A tryptophan sits among the leucines and phenylalanines of the binding site on this target, an EF-hand domain-containing protein from bony vertebrates. A helical minibinder of 90 residues was modelled against it. All structures and binding effects here were predictions, not measurements, and could be mistaken.

Target: MSSVNRKLIQALAETISKQVKHFNKTEVECLIRGFNYLVEQNISKNTAGGLDRGRFRSILHDMFGMTDYMIMDGVFRTFDKDNDGSVSVKEWIEGLSVFLRGTLEEKIKCKLSTLLPDSYT

Starting binder: MSERARRLQRFVGGNPEAQRIIFGDPEIAEIFERALDRIDEIVEAAEEDLSEEEKEILKAMLGALLAAMFLLGSPADRRRIVRQIRRFLD

The two are predicted to dock like this:
């Protein structure tokens, strides 16, 4: 049973590491395992393989004691680039790649894509 | 410079603005270090059989998330974040 999950994680890591410039395949495997741990930690199953806004808030609340929804949702939007209400494992790893190891230009583009309102013309 | 400060440098060492925001305020730096210490405790207590490398990656992910909260906010947001985390840690 667990060997099937390991093979799926390895295949996913190979795909993501080709698309994300700042982490190698081994690092991506670890990040996927970390993401799965966060998704599975004492949260009822209701995911399509990602972190919705409520679960993301729960992580910030449970790990750091955060209660300010505006701040927590701002952080969530930094990762949820497609603005579909769910942070996929790929979006998670891409966001960490930019914040931990990205160039200044990448960090600025990430913030601009998240912070600019859609109503701008 | 403490061991915790070296972890913080790891996340923001390539970003002078982030260094000034976090290191330039002793209260923010203190709370960030205490929160990283709490993250270490939580990860080391996890029931999963994680390798030492996997533990370090998970700690780095949670530390990066914490840094993002401070960096995205206004100065007023940062003061609110500090109060919330301090209450939680105390």
């Amino acid at each position: 049973m667990s060997s099937v999950n390991r093979k799926l994680i390895q295949a996913l890591a190979e795909t993501i590491s080709k698309q994300v410039k700042h982490f190698n395949k081994t690092e991506v495997e670890c990040l996927i395992r970390g993401f799965n741990y966060l998704v599975e930690q004492n949260i009822s199953k209701n995911t399509a393989g990602g972190l919705d806004r409520g679960r993301f808030r729960s992580i910030l609340h449970d790990m750091f004691g955060m209660t300010d929804y505006m701040i927590m949702d701002g952080v969530f939007r930094t990762f949820d680039k497609d603005n579909d209400g769910s942070v996929s494992v790929k979006e998670w790893i891409e966001g960490l790649s930019v914040f931990l190891r990205g160039t200044l230009e990448e960090k600025i583009k990430c913030k601009l894509s998240t912070l600019l309102p859609d109503s701008y013309t | 410079m403490s061991e915790r400060a070296r972890r913080l440098q790891r996340f923001v060492g390539g970003n002078p603005e982030a260094q000034r925001i976090i290191f330039g305020d002793p209260e923010i730096a203190e709370i960030f270090e205490r929160a990283l210490d709490r993250i270490d405790e939580i990860v080391e207590a996890a029931e999963e059989d994680l390798s030492e490398e996997e533990k370090e990656i998970l700690k780095a992910m949670l530390g990066a998330l914490l840094a993002a909260m401070f960096l995205l906010g206004s100065p007023a947001d940062r003061r609110r974040i500090v109060r919330q985390i301090r209450r939680f840690l105390d």

The binder's fourth helix lay along the hydrophobic surface around the target's Trp92, while its fifth met the target's Met63 to Ile71 stretch. Each mutant carried swaps in the binder and was compared with the baseline, the best design up to that point.

I57E+I81A+F88V was predicted to impair binding. The binder's Ile57 had touched the target's Cys30 and Leu31, Ile81 its Met66 and Ile71, and Phe88 its Met63 to Gly65. Charging one hydrophobic contact and shrinking the others plausibly cost grip, but the mutant had no reliable pose to inspect.

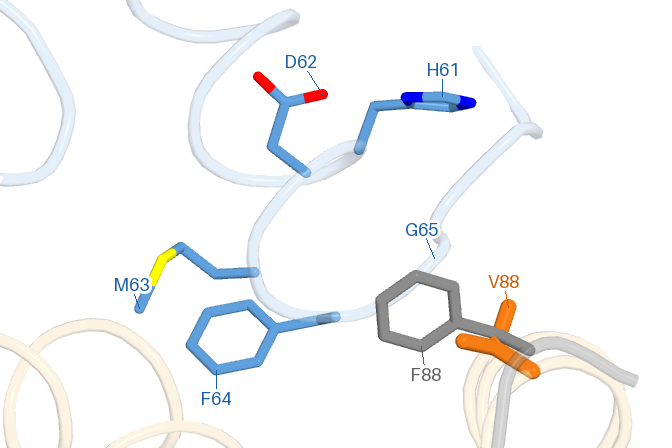
F88V near the target's Met63, Phe64 and Gly65, with the old side chain gray, the new one orange and target residues blue. Throughout, dashed lines are the polar contacts of just the one model drawn; the discussion ignores those that don't recur across predictions.

Predicted affinity was far lower for L62M+Q84Y, again without a trustworthy pose. The binder's Leu62 had rested against the target's Met63, and Gln84 had hydrogen-bonded to the target's Thr67, an arrangement a bulky tyrosine might not reproduce.

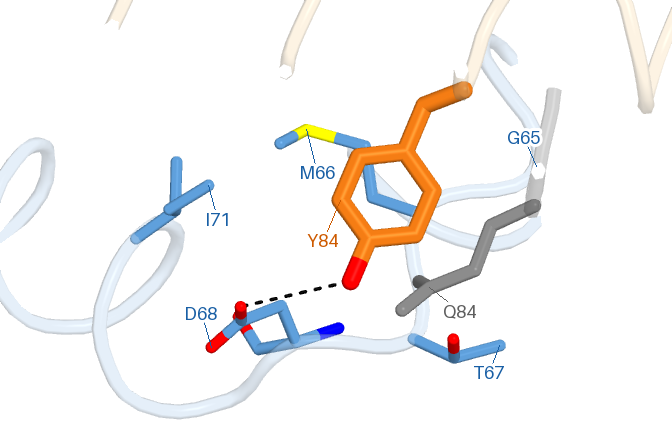
Q84Y beside the target's Met66, Thr67 and Asp68.

L65M+I85W+F88S ranked lower. Methionine kept the leucine's contacts, including the target's Trp92, and tryptophan bonded to the backbone of the target's Phe64. Serine, however, only grazed the patch that the binder's Phe88 had covered, a possible source of the loss.

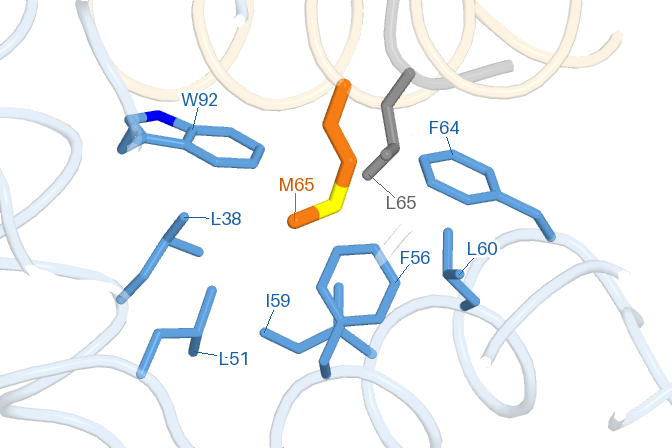
L65M among the target's Phe56, Ile59, Leu60, Phe64 and Trp92.

F11Y+L50F was predicted to improve binding and became the baseline. Binder position 11 stayed peripheral, while the new Phe50 lay against the target's Arg33, where leucine had made no lasting contact. Aromatic rings pair well with arginine, though neither swap was tested alone.

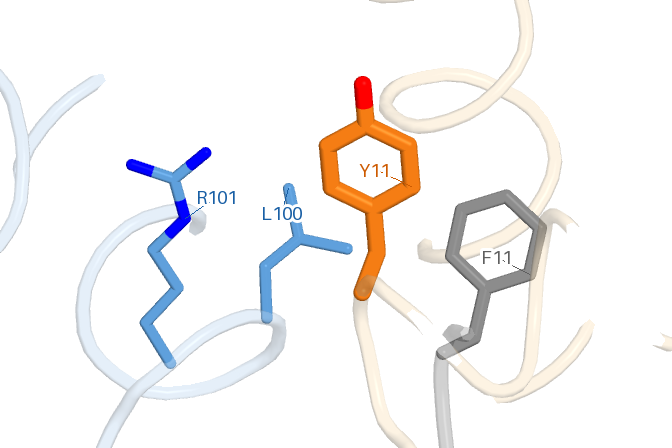
F11Y near the target's Leu100 and Arg101.

I39M+L66F+R87Y left predicted affinity about the same and was not kept. The new methionine and phenylalanine touched the target's Phe64, as their predecessors had, suggesting room for different hydrophobic shapes. Binder position 87 lost only a glancing contact.

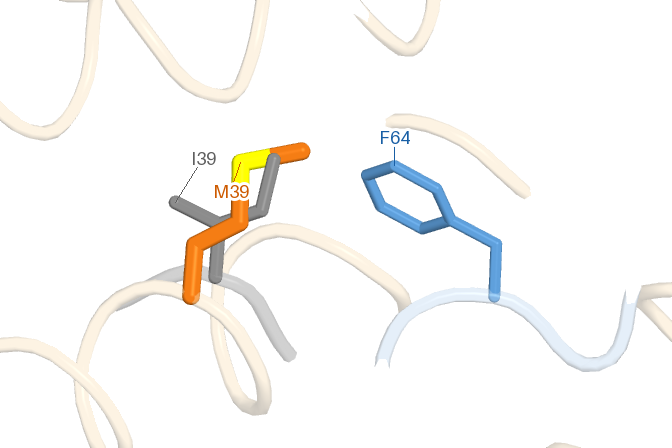
I39M against the target's Phe64.

V43I+L62F also ranked level with the baseline. Binder position 43 stayed off the interface, while Phe62 extended the leucine's reach from the target's Met63 to its Leu38 and Phe64. Contacts lost along the same helix may have offset that gain.

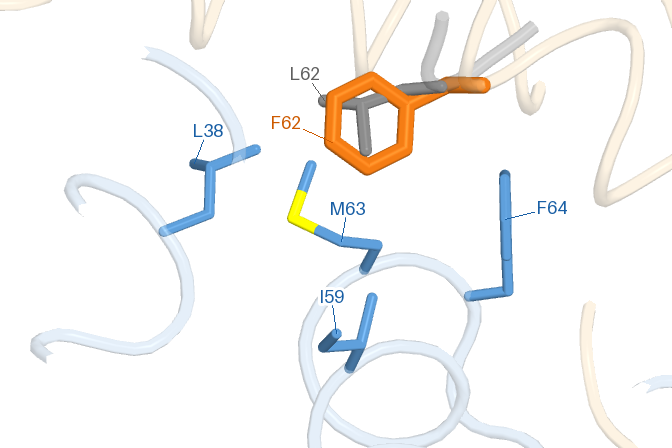
L62F with the target's Leu38, Met63 and Phe64.

Y11I+E17D+Q84L was predicted to bind far more weakly. Binder position 11 remained marginal, and Asp17 gained a salt bridge to the target's Lys107. Leucine at 84 still touched the target's Met66 but could not make glutamine's hydrogen bonds to Thr67 and Asp68, the likeliest cost.

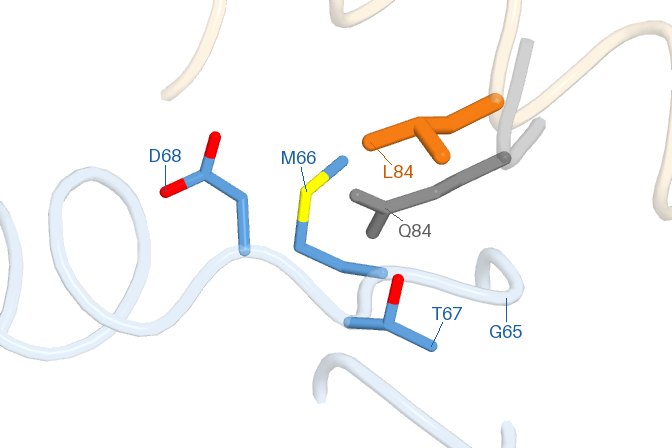
Q84L beside the target's Met66, Thr67 and Asp68.

With L72K+F88H, predicted binding was essentially unchanged, so the baseline stood. Histidine added hydrogen bonds to the backbone of the target's Asp62 and Met63, while lysine gave up the leucine's contact with the target's Val75. The effects may have cancelled.

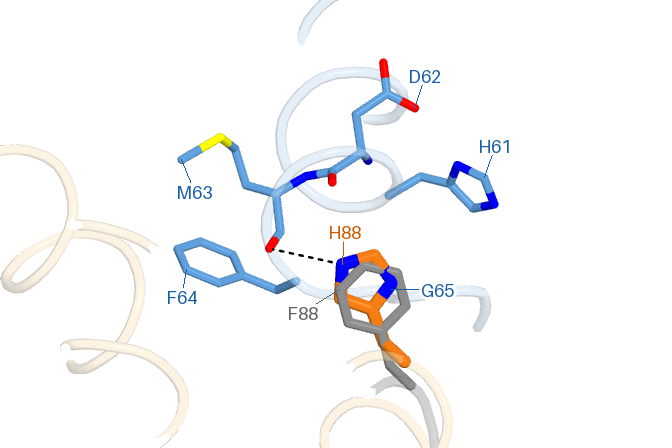
F88H near the target's Asp62, Met63, Phe64 and Gly65.

M61Q+F88H ranked higher, and both swaps were carried forward. The binder's His88 again found those backbone partners. Gln61 kept methionine's contacts with the target's Leu31, Trp92 and Leu96, let go of Leu38, and added a hydrogen bond to Trp92. A polar group can suit a greasy pocket when it finds a partner, here presumably the indole NH.

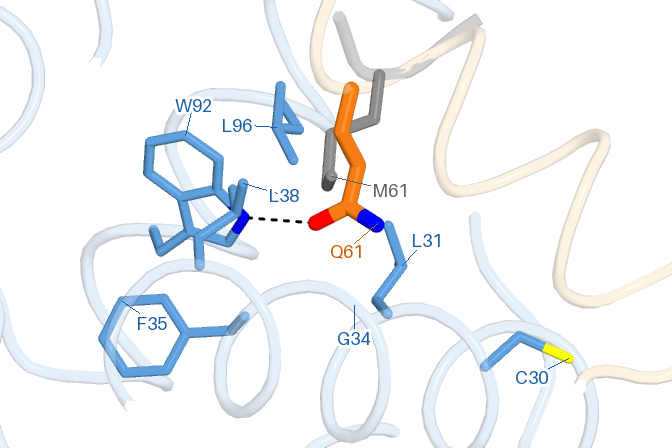
M61Q among the target's Leu31, Leu38, Trp92 and Leu96.

Predicted affinity was lower for Q61N+D77H. Histidine removed a like-charge pairing between the binder's Asp77 and the target's Asp68. Asparagine, however, lost touch with the target's Trp92, apparently being one carbon too short.

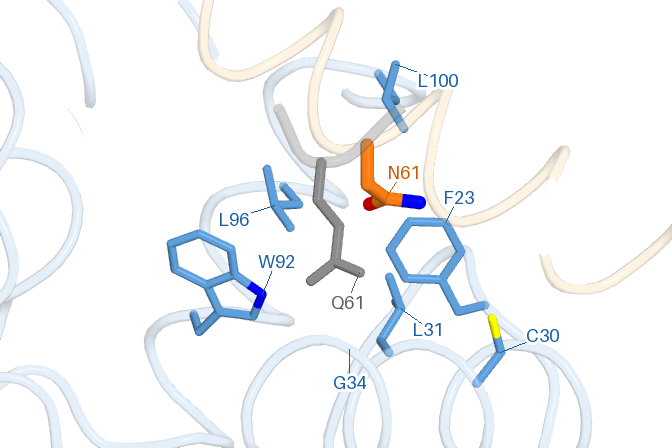
Q61N with the target's Leu31, Trp92 and Leu96.

D49V+L58K was predicted to impair binding. The binder's loop lost its backbone hydrogen bond from position 49 to the target's Arg33. Where leucine had nestled against the target's Gly34 and Tyr37, lysine merely brushed its Gln41, so either swap could have hurt.

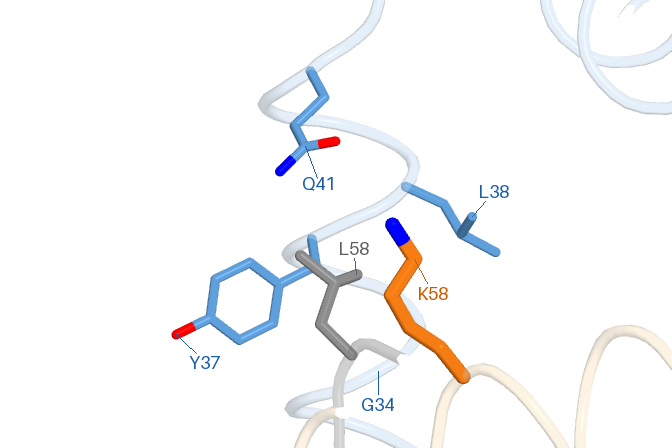
L58K near the target's Gly34, Tyr37 and Gln41.

E17I+D77Y+I81K ranked far lower. Isoleucine traded a salt bridge with the target's Lys111 for nonpolar contacts, and tyrosine leaned on the target's Asp68 and Ile71. Lysine lost the hold that the binder's Ile81 had on Ile71, and the binder's Arg80 lost its bridge to Asp68. The charge at 81 probably suited this hydrophobic spot poorly.

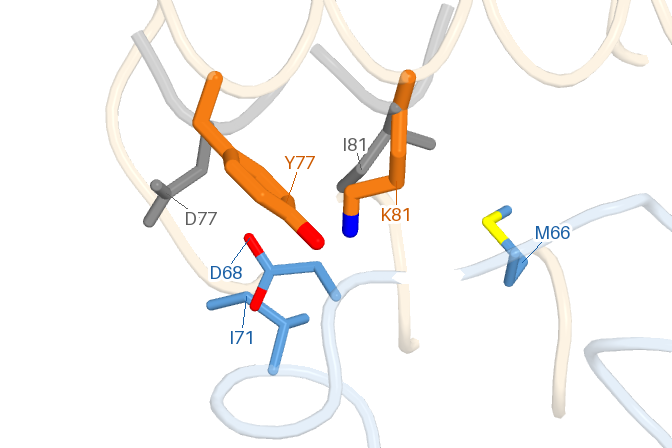
I81K and D77Y beside the target's Met66, Asp68 and Ile71.

D49V+L62F was predicted to bind more weakly, although both positions kept their contacts: the backbone bond to the target's Arg33, and packing with its Leu38 and Met63. The direct contacts did not explain the drop, but L62F had been tolerated earlier, which cast suspicion on D49V.

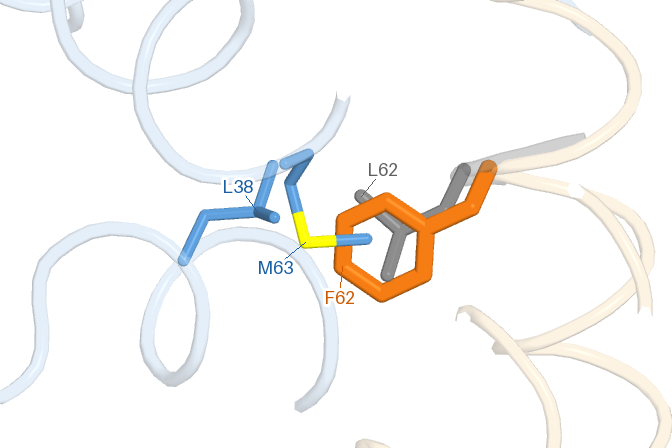
L62F against the target's Leu38 and Met63.

Q61D+L72N+H88M ranked lower too. Aspartate lost the bond to the target's Trp92 and put a charge among leucines, while methionine kept histidine's packing without its hydrogen bonds. Asparagine bonded to the backbone of the target's Gly74 but left its Thr78 and Leu115. Any of these could have contributed.

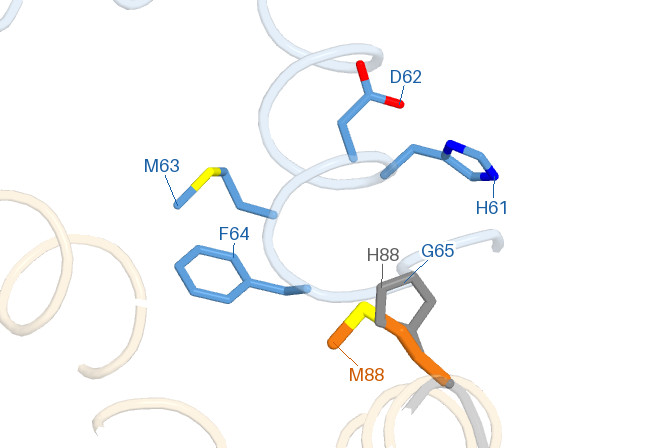
H88M near the target's Asp62, Met63, Phe64 and Gly65.

For E17T+F50I+Q84V, predicted affinity was far lower, and the pose moved. The swaps removed, respectively, a salt bridge to the target's Lys111, contacts with its Arg33 and Tyr37, and hydrogen bonds to its Thr67. Every replacement of the binder's Gln84 had now accompanied a large drop, though always alongside other swaps.

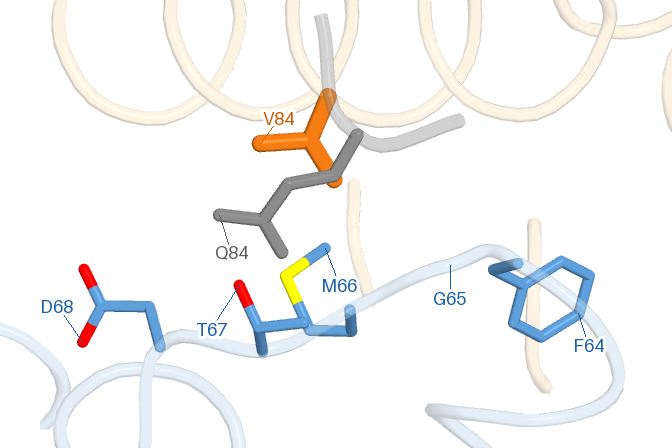
Q84V beside the target's Gly65, Met66 and Thr67.

E48T+G63I+I85T was predicted to bind more tightly and became the baseline. Thr48 still touched the target's Tyr37 but shed glutamate's charge near its Glu40, and the binder's Asp49 took over the salt bridge to Arg33. Thr85 kept isoleucine's contact with the target's Phe64 and added a bond to its backbone, while Ile63 stayed off the interface. Both less repulsion and the new bond may have helped.

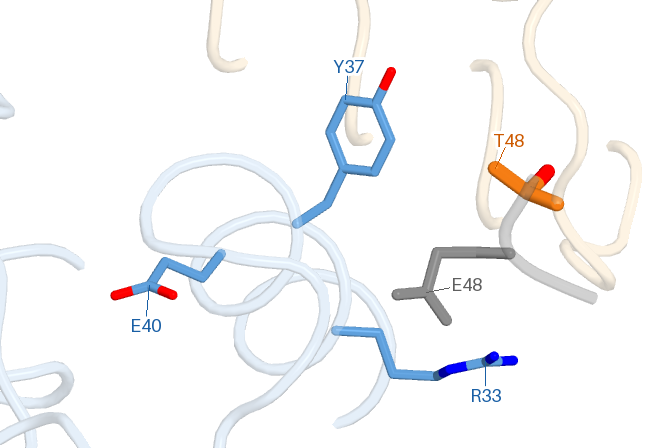
E48T with the target's Arg33, Tyr37 and Glu40.

F50M+A64V ranked about the same and was set aside. Binder position 50 moved from the target's Arg33 to its Tyr37, and position 64 from its Phe99 to Leu96 and Leu100, seemingly an even exchange of contacts.

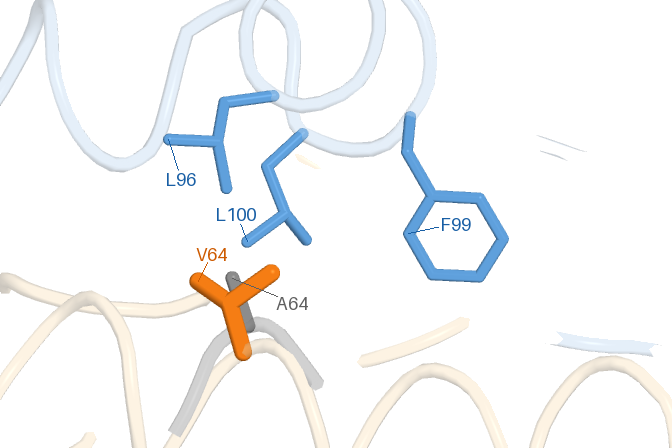
A64V near the target's Leu96, Phe99 and Leu100.

Y11G+F50Q+L62Y was predicted to impair binding, with a shifted pose. Glycine dropped a faint contact and may have loosened the binder's first helix. Glutamine left the target's Arg33 for Tyr37, and the binder's Asp49 lost its salt bridge. Tyrosine kept the leucine's contacts and added the target's Ile59, but brought a hydroxyl into nonpolar surroundings.

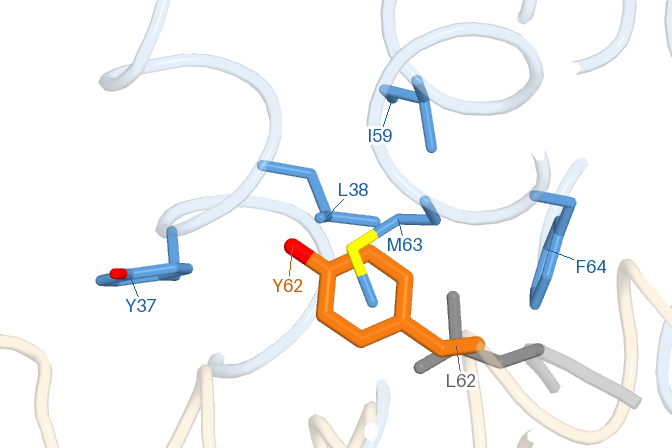
L62Y among the target's Leu38, Ile59 and Met63.

Q9P+Q61K ranked far lower. Lysine touched the target's Trp92 without glutamine's hydrogen bond, placing a charge in the hydrophobic pocket. Binder position 9 made no steady contact before or after, but proline could have disrupted its helix, so the cause remained uncertain.

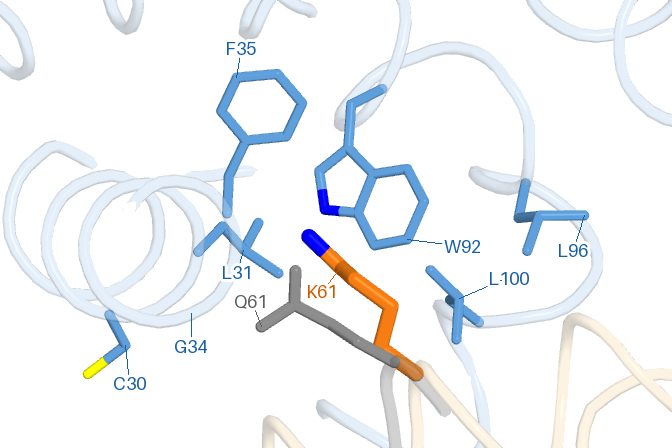
Q61K with the target's Leu31, Trp92 and Leu100.

The best design overall carried F11Y+E48T+L50F+M61Q+G63I+I85T+F88H. It ranked far higher than the start, and its interface was modelled with confidence.

Final binder: MSERARRLQRYVGGNPEAQRIIFGDPEIAEIFERALDRIDEIVEAAETDFSEEEKEILKAQLIALLAAMFLLGSPADRRRIVRQTRRHLD

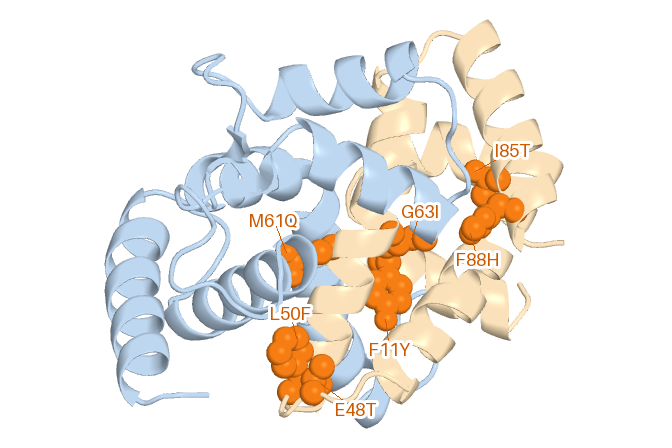
The final complex, with the target pale blue, the binder pale orange and side chains that differ from the start as orange spheres.

The predictions favored a hydrophobic face with precisely placed polar groups, though combined swaps made each position's role an inference. The binder's Ile57, Leu58, Leu62, Leu65 and Met69 covered the target from Leu31 and Leu38 across to Phe56, Leu60 and Val75, while Ile39 and Leu66 met its Phe64, and Ile81 its Met66 and Ile71. Among the polar groups, the preferred binder residues were Gln61, long enough to bond to the target's Trp92, Gln84 for the target's Thr67, and Thr85 and His88 for the target's backbone from Asp62 to Phe64.

At the edges, the predictions favored neutral Thr48, acidic Asp49 and a sizeable hydrophobic residue at 50 facing the target's Arg33 and Tyr37, plus Arg80 opposite the target's Asp68. They argued against charges at binder positions 57, 58, 61 and 81, shorter side chains at 61, small ones at 88, valine at 49 and, most consistently, giving up Gln84.